# A minibinder sheet against a DUF4326 domain-containing protein

The starting design was a 66-residue minibinder that laid a four-stranded sheet across the loops of its target, a DUF4326 domain-containing protein from Actinomycetes. All structures and outcomes here were computed, and none was measured.

Target sequence: MNAPRRIERKRRRGWRMPAGAVYVGRPSEWGNPFRITRSSDWHGLSGSWFLLDDQGTTYHPDEDTQRSARQKATDLYADWVAHPGDHGGDAPTRDRIRQELAGRDLVCWCPRREPCHADVLLDIANSNGPLTLRTGRDAELHFPRLPHGPPGEPV

Starting binder: MKIYAMKDGDEKAVMVQDKDGRSLIAELYIDPEDDREELDVTPNSDMSEEDAEEYKRIALEKLKQL

A model of the two together, with the target as the first chain:
Amino acid sequence: MNAPRRIERKRRRGWRMPAGAVYVGRPSEWGNPFRITRSSDWHGLSGSWFLLDDQGTTYHPDEDTQRSARQKATDLYADWVAHPGDHGGDAPTRDRIRQELAGRDLVCWCPRREPCHADVLLDIANSNGPLTLRTGRDAELHFPRLPHGPPGEPV
Amino acid sequence: MKIYAMKDGDEKAVMVQDKDGRSLIAELYIDPEDDREELDVTPNSDMSEEDAEEYKRIALEKLKQL
């Protein structure tokens, strides 16, 4: 059985999501609430990259690039799932991610070689043992081993 | 059946999801190359043609309300 993978949604006439795949972008329930944004200068031209959540809080990527902003959004999503009380709102629980997404390919609009929160969901959904997710340059999130495997798997 | 919707700047999107997890996403956005409003409709490939047409109609109606 092949490992579940991330699939880039294409804006192309006739493109369909593969059978059995789950769309995890906004506005789905799996969407990343940390939105990538660009500031405008006083002339309305594109400015610096940052992220905005639903509470109005801003976050800054490590570098002023779109890729770094995508990485920051991904890291924030992972932190939200690991520590749901710290960011407010109802982050998907680890158990629900495993129950609903284990074994499923995930569709998002991020380019395949760019960071995406769908990678976080894949890792969480398909892991039984300890999981370490790297966030930022010097930070890691640790998910302990679960006492049971994903729903429907032998213990 | 679940319906999800968003409006984010010039982009609007609606997702219609059936009880089996199949979804159809309708998105209105501005094409950056010619500034035209574009509609992109993306169903799961295993959605029946009948369901895809029904969900598209529902999604487009919701898009008009955003």

The binder's first two strands covered target Arg26 through Glu29, while the third and fourth brought acidic side chains to target Arg9 and Arg11. The end of the fourth strand and the following loop ran alongside target Trp15 through Ala21. Each variant was compared with its parent sequence, the best design up to that point.

## The face of the sheet

The first variant combined Y4N, I25R, Y29L and T42S. Binder Tyr4 had rested on target Pro27 and Glu29, Ile25 on target Arg9, Met17 and Tyr23, Tyr29 on target Arg11, and Thr42 on target Trp15 and Arg16. It was predicted to bind far less tightly than the parent sequence. No reliable pose emerged, perhaps because three packing side chains shrank while a positive charge arrived beside target Arg9.

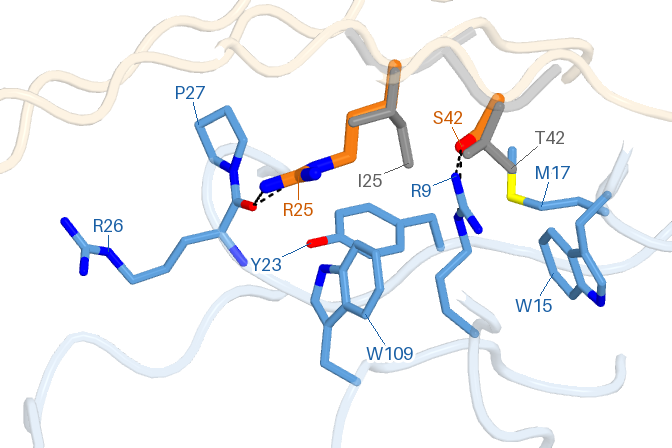
I25R and T42S near target Arg9, Trp15, Met17 and Tyr23, with old side chains gray, new ones orange and target residues blue. Here and below, any dashes link polar atoms that lie close in one sampled model; the text goes by what most predictions agree on, which may be fewer bonds.

Next came D8E with E38K. Binder Asp8, on the first strand, had formed a salt bridge with target Arg26, while binder Glu38 had no lasting contact. The pair seemed to help predicted binding, and both were carried forward. Glu8 reached target Arg35 as well as Arg26, whereas Lys38 remained unengaged. The longer side chain at position 8 was the likelier cause, though it was not isolated.

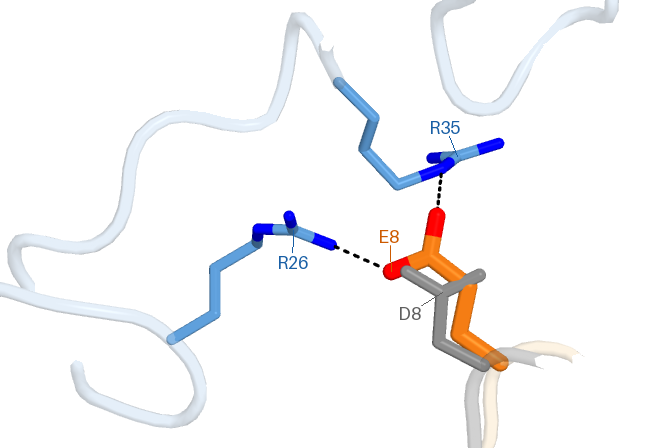
D8E with target Arg26 and Arg35.

A13V and M47Q changed a second-strand alanine lying against target Pro27 and a loop methionine that grazed target Arg16. Following these substitutions, the target was expected to be bound less well. Both new residues kept similar contacts, leaving no clear local explanation, although binder Asn44 lost a hydrogen bond to the backbone of target Pro18.

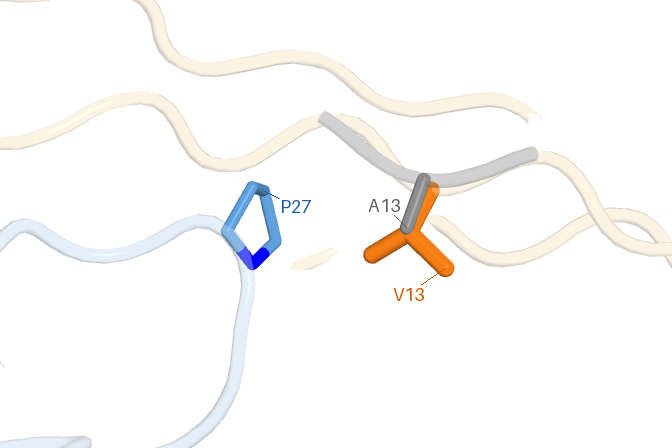
A13V with target Pro27.

## The third strand and target Arg9 and Arg11

A5I, A13L, E27K and Y29K came together. Binder Ala5 had brushed target Pro27 and Ala13 had packed against it; binder Glu27 had paired with target Arg9 and Arg11, and Tyr29 had leaned on the latter. The variant was predicted to bind far more weakly and could not be placed with confidence. Two new lysines facing two arginines suggested repulsion.

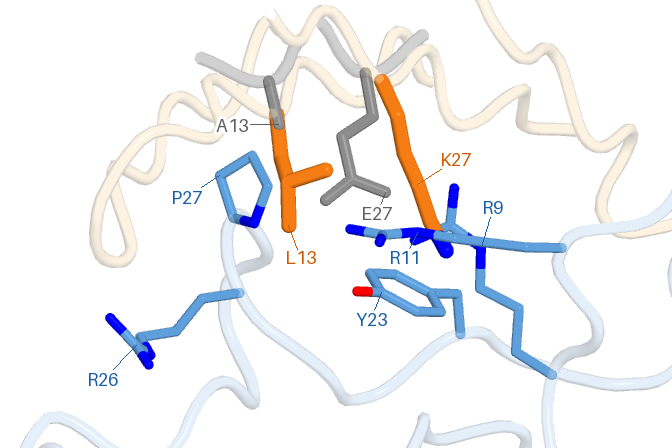
E27K and A13L laid onto the earlier design's pose, with target Arg9, Arg11 and Pro27.

Another variant carried A5E, V14H, I25L and E27L. Binder Ala5 and Val14 had skimmed target Pro27, Ile25 had covered target Met17 and Tyr23, and Glu27 had bridged the two target arginines. The set appeared to hurt modelled binding severely, with no dependable pose. Losing the salt bridges may have contributed, as may polar side chains at positions 5 and 14, which probably faced the binder's core.

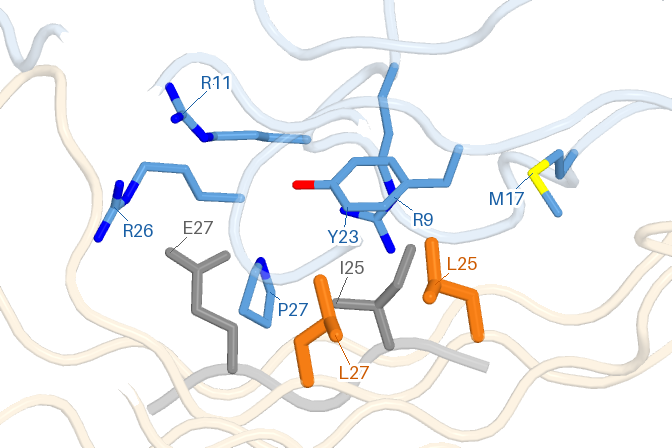
I25L and E27L with target Arg9, Arg11, Met17 and Tyr23.

E11Q and Y29W altered two binder neighbours of target Arg11, a glutamate in marginal contact and the tyrosine packed against it. Afterwards the target was expected to be bound about as well as before, and the parent sequence stayed. Gln11 made no persistent contact, while Trp29 kept the packing, suggesting that either ring could serve.

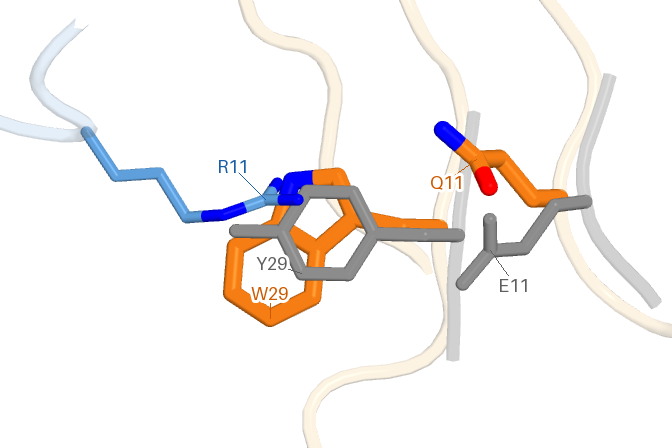
Y29W and E11Q with target Arg11.

V14I and E27K replaced the valine at the fringe of target Pro27 and the glutamate bridging target Arg9 and Arg11. This variant was predicted to bind far less tightly. Lys27 lay against target Trp109 with both salt bridges gone, and Ile14 had no stable contact. Charge reversal was the natural suspect, though V14I could have shared the blame.

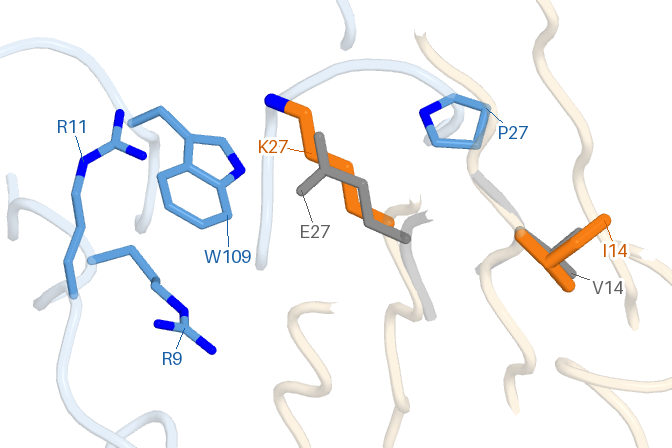
E27K and V14I with target Arg9, Arg11, Pro27 and Trp109.

## The two arginine patches

E8K reversed the charge of the binder residue paired with target Arg26 and Arg35. On its own, it seemed to hurt predicted binding. Lys8 found a hydrogen bond to the backbone of target Ile36, but sat close to both arginines, where repulsion presumably outweighed that gain.

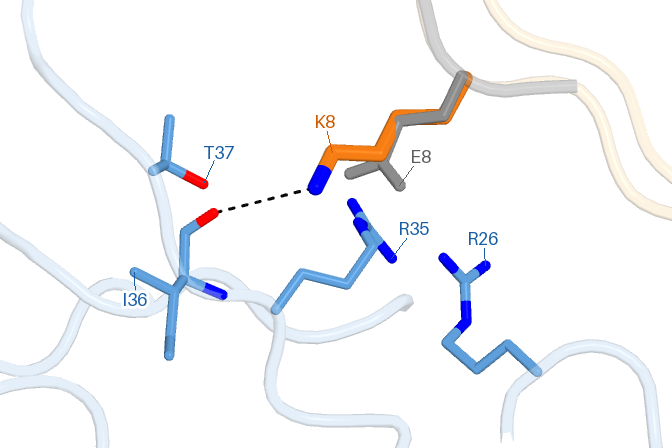
E8K with target Arg26, Arg35 and Ile36.

A5M and Y29E changed the alanine just touching target Pro27 and the tyrosine on target Arg11. With them, the target was expected to be bound far worse. Yet Glu29 gained a salt bridge to that arginine and Met5 remained marginal, so the contacts did not explain the loss. Missing aromatic packing or a crowded binder core were both possible.

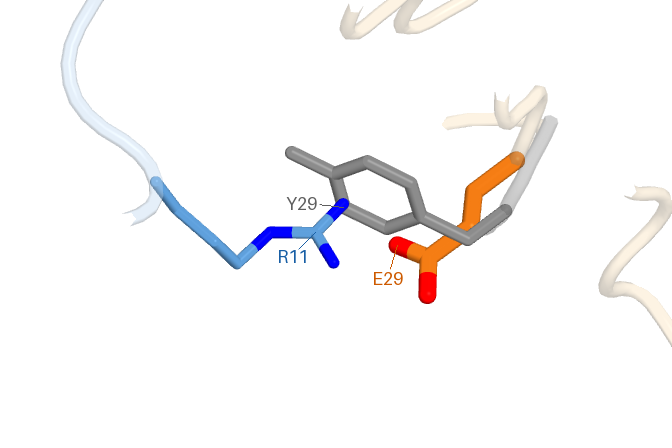
Y29E with target Arg11.

E27L by itself removed the carboxylate paired with target Arg9 and Arg11. The variant was predicted to bind less tightly than the parent sequence. Leu27 settled against target Trp109, and binder Asp40 also lost its salt bridge to target Arg9. Hydrophobic contact apparently could not replace charge pairing here.

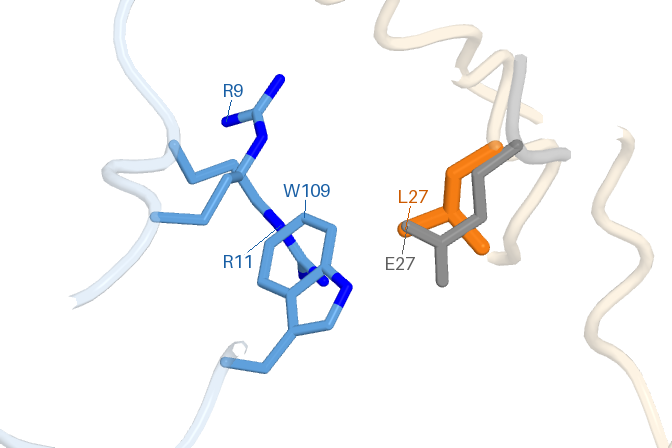
E27L with target Arg9, Arg11 and Trp109.

## The fourth strand and its loop

N44W replaced a loop asparagine that had packed against target Met17 and hydrogen-bonded to the backbone of target Pro18 and Ala21. The substitution appeared very damaging to computed binding. Trp44 reached target Tyr23 but lost the Pro18 bond, and binder Met15 lost its own contact with that tyrosine. A compact polar side chain probably fitted this stretch of backbone better than a bulky ring.

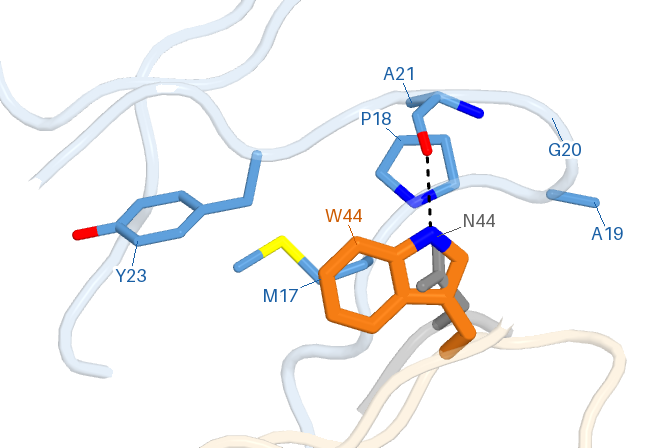
N44W with target Met17, Pro18, Ala21 and Tyr23.

Y4I, E27P, D40E and D46A followed. Binder Tyr4 had covered target Pro27 through Glu29, Glu27 and Asp40 had engaged target Arg9 and Arg11, and Asp46 had touched target Ala19. The target was then expected to be bound far less well, and no convincing pose was found. Proline may have disrupted the third strand as well as removing its charge, but the four effects could not be separated.

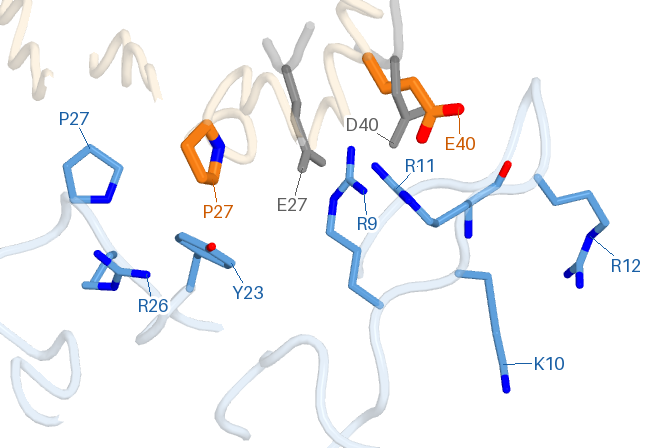
D40E and E27P with target Arg9 through Arg12.

D40S shortened the fourth-strand aspartate that had formed a salt bridge with target Arg9 and rested on target Arg11. Taken alone, it was predicted to tighten binding, and it entered the parent sequence. Ser40 kept the packing and hydrogen-bonded to target Arg9 and the backbone of target Arg11. A hydroxyl can donate as well as accept hydrogen bonds, which may have suited this loop.

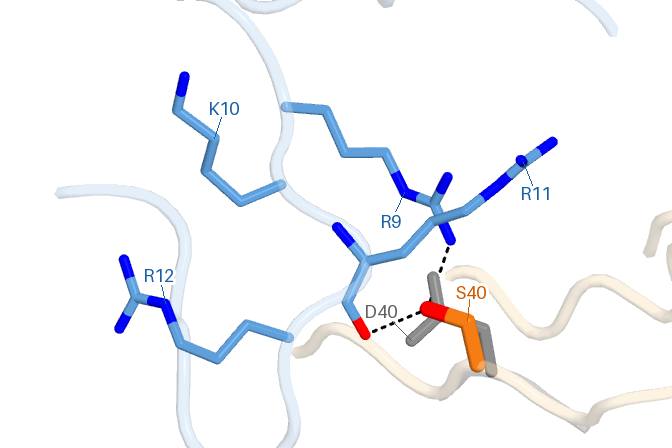
D40S with target Arg9 through Arg12.

A5S, E27D and P43Y were then combined with the reversion S40D. Binder Ala5 had grazed target Pro27, Glu27 and Ser40 had held target Arg9 and Arg11, and Pro43 had lain on target Arg16 while pairing with the backbone of target Met17. Together they seemed to help predicted binding, and all four were carried forward.

Tyr43 kept proline's contacts and added a hydrogen bond to target Arg16, while binder Thr42 gained one to the backbone of target Trp15. Asp27 and Asp40 both paired with target Arg9, and Ser5 stayed peripheral. Replacing proline may have let the strand sit better, but no single substitution could take the credit.

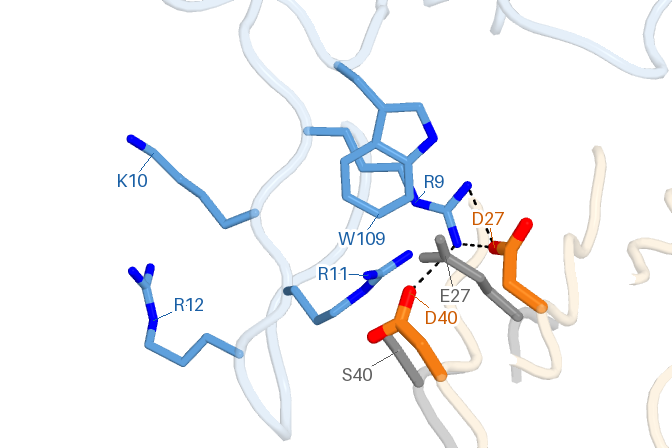
S40D and E27D with target Arg9, Arg11 and Trp109.

## Aromatic and polar positions across the sheet

Y4W and Y43W enlarged two binder tyrosines, the first contacting target Pro27 and Glu29, the second target Arg16 and Met17. The variant was predicted to bind about as tightly as the parent sequence and was not kept. Both tryptophans preserved the packing but gave up the hydrogen bonds to target Glu29 and Arg16, suggesting that those bonds were replaceable.

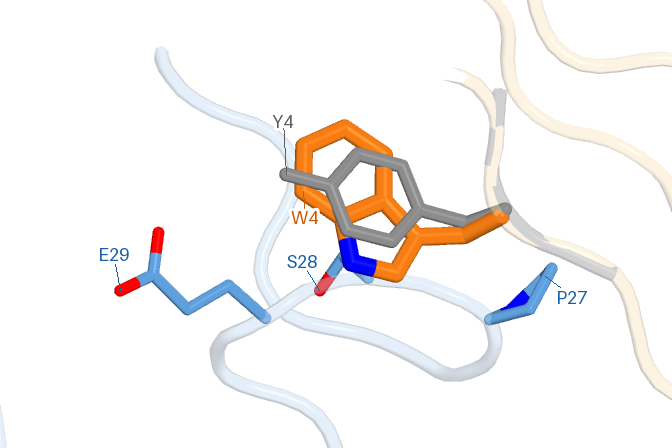
Y4W with target Pro27, Ser28 and Glu29.

Y29W and D40N changed the tyrosine on target Arg11 and the aspartate paired with target Arg9. They seemed not to matter for modelled binding, so the parent sequence stood. Trp29 retained the packing, Asn40 made the hydrogen bonds seen with serine, and binder Asp27 switched to target Arg11. Position 40 again appeared not to need a charge.

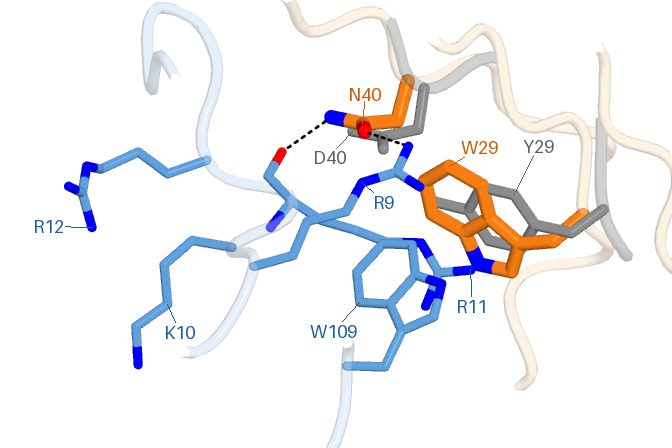
D40N and Y29W with target Arg9, Arg11 and Trp109.

Y4H, S23R, Y29R and Y43L replaced the binder tyrosines lying on target Pro27, Arg11 and Arg16, along with a third-strand serine that brushed target Met17. The target was expected to be bound about equally well, and none was retained. Arg23 formed a salt bridge with target Glu29 and bonded to the backbone of target Tyr23, while His4 and Leu43 still supplied packing. The new bonds may have offset the cost of placing binder Arg29 against target Arg11.

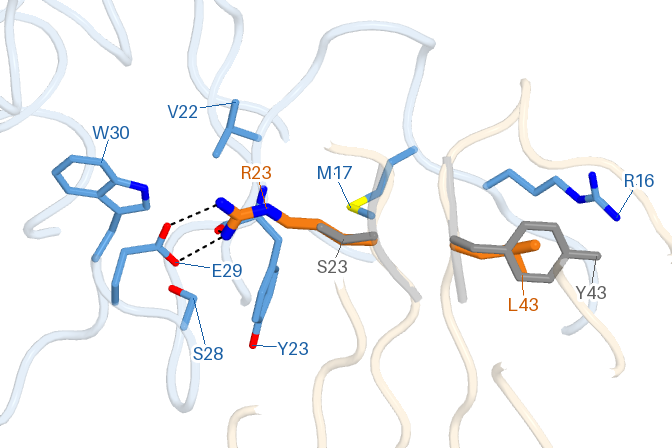
S23R and Y43L with target Arg16, Met17, Tyr23 and Glu29.

E8Q neutralized the glutamate bridging target Arg26 and Arg35. By itself it was predicted to leave affinity about unchanged, and Glu8 stayed. Gln8 hydrogen-bonded to the first arginine and packed against the second, so reach and polarity probably mattered more than negative charge.

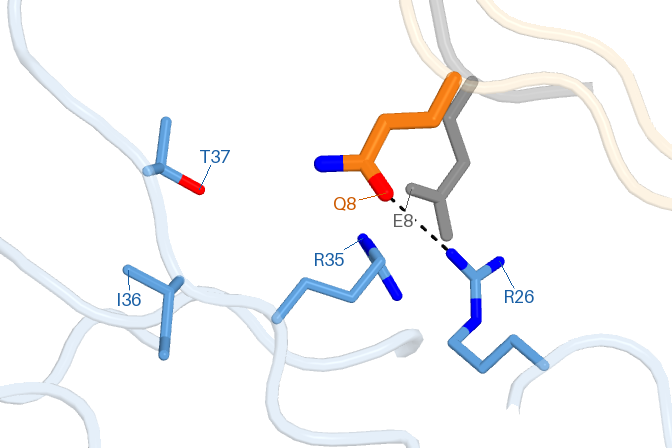
E8Q with target Arg26 and Arg35.

Y4L, D27Y, Y29R and S45Y came as a set. Binder Tyr4 had contacted target Pro27 and Glu29, Asp27 target Arg9, Tyr29 target Arg11, and Ser45 the backbone of target Met17 and Ala19. The combination seemed to hurt predicted binding and was dropped. Tyr27 lay on target Trp109, Tyr45 lost the bond to target Ala19, and both salt bridges to target Arg9 vanished. The resemblance to E27L suggested that losing the acid contributed.

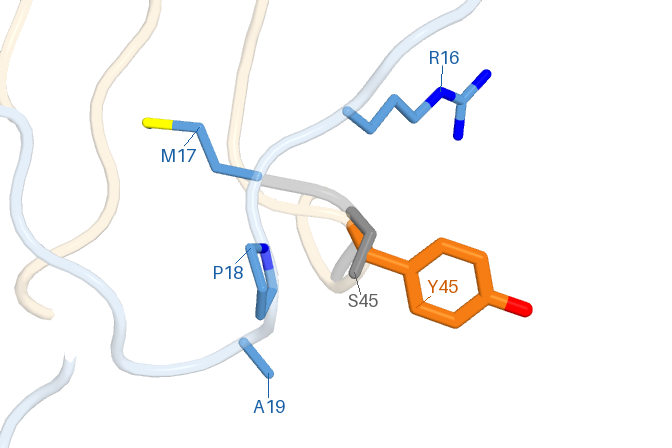
S45Y with target Arg16 through Ala19.

## The whole interface

The best design carried A5S, D8E, E27D, E38K and P43Y, with position 40 back at aspartate. It was predicted to bind far better than the starting design, and its interface was modelled with confidence.

Final binder: MKIYSMKEGDEKAVMVQDKDGRSLIADLYIDPEDDREKLDVTYNSDMSEEDAEEYKRIALEKLKQL

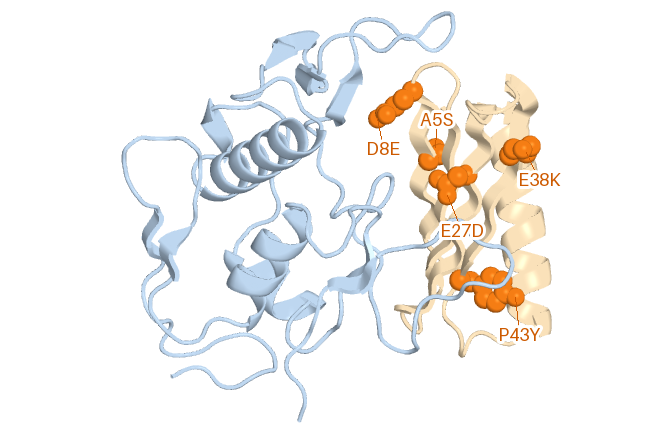
The final complex, with the target pale blue, the binder pale orange and side chains that differ from the start as orange spheres.

The predictions favored an acid at binder position 27, facing target Arg9 and Arg11; every variant without one fared worse. Nearby, binder position 40 accepted small polar residues, with serine beating aspartate in the only isolated comparison. Binder position 8 suited glutamate or glutamine, long enough to reach both target Arg26 and Arg35. Binder residues 42 to 45 held the target backbone from Trp15 to Ala21, with asparagine strongly preferred over tryptophan at 44.

Packing came from binder positions 4, 6 and 13 around target Pro27, from Ile25 on target Met17 and Tyr23, and from positions 29 and 43 against target Arg11 and Arg16. Tyrosine or tryptophan served at binder positions 4, 29 and 43. The predictions argued against lysine at 8, a basic or hydrophobic residue at 27, and bulk at 44. Larger residues at 5 and 13 also deserved caution, although they were only tried alongside other substitutions.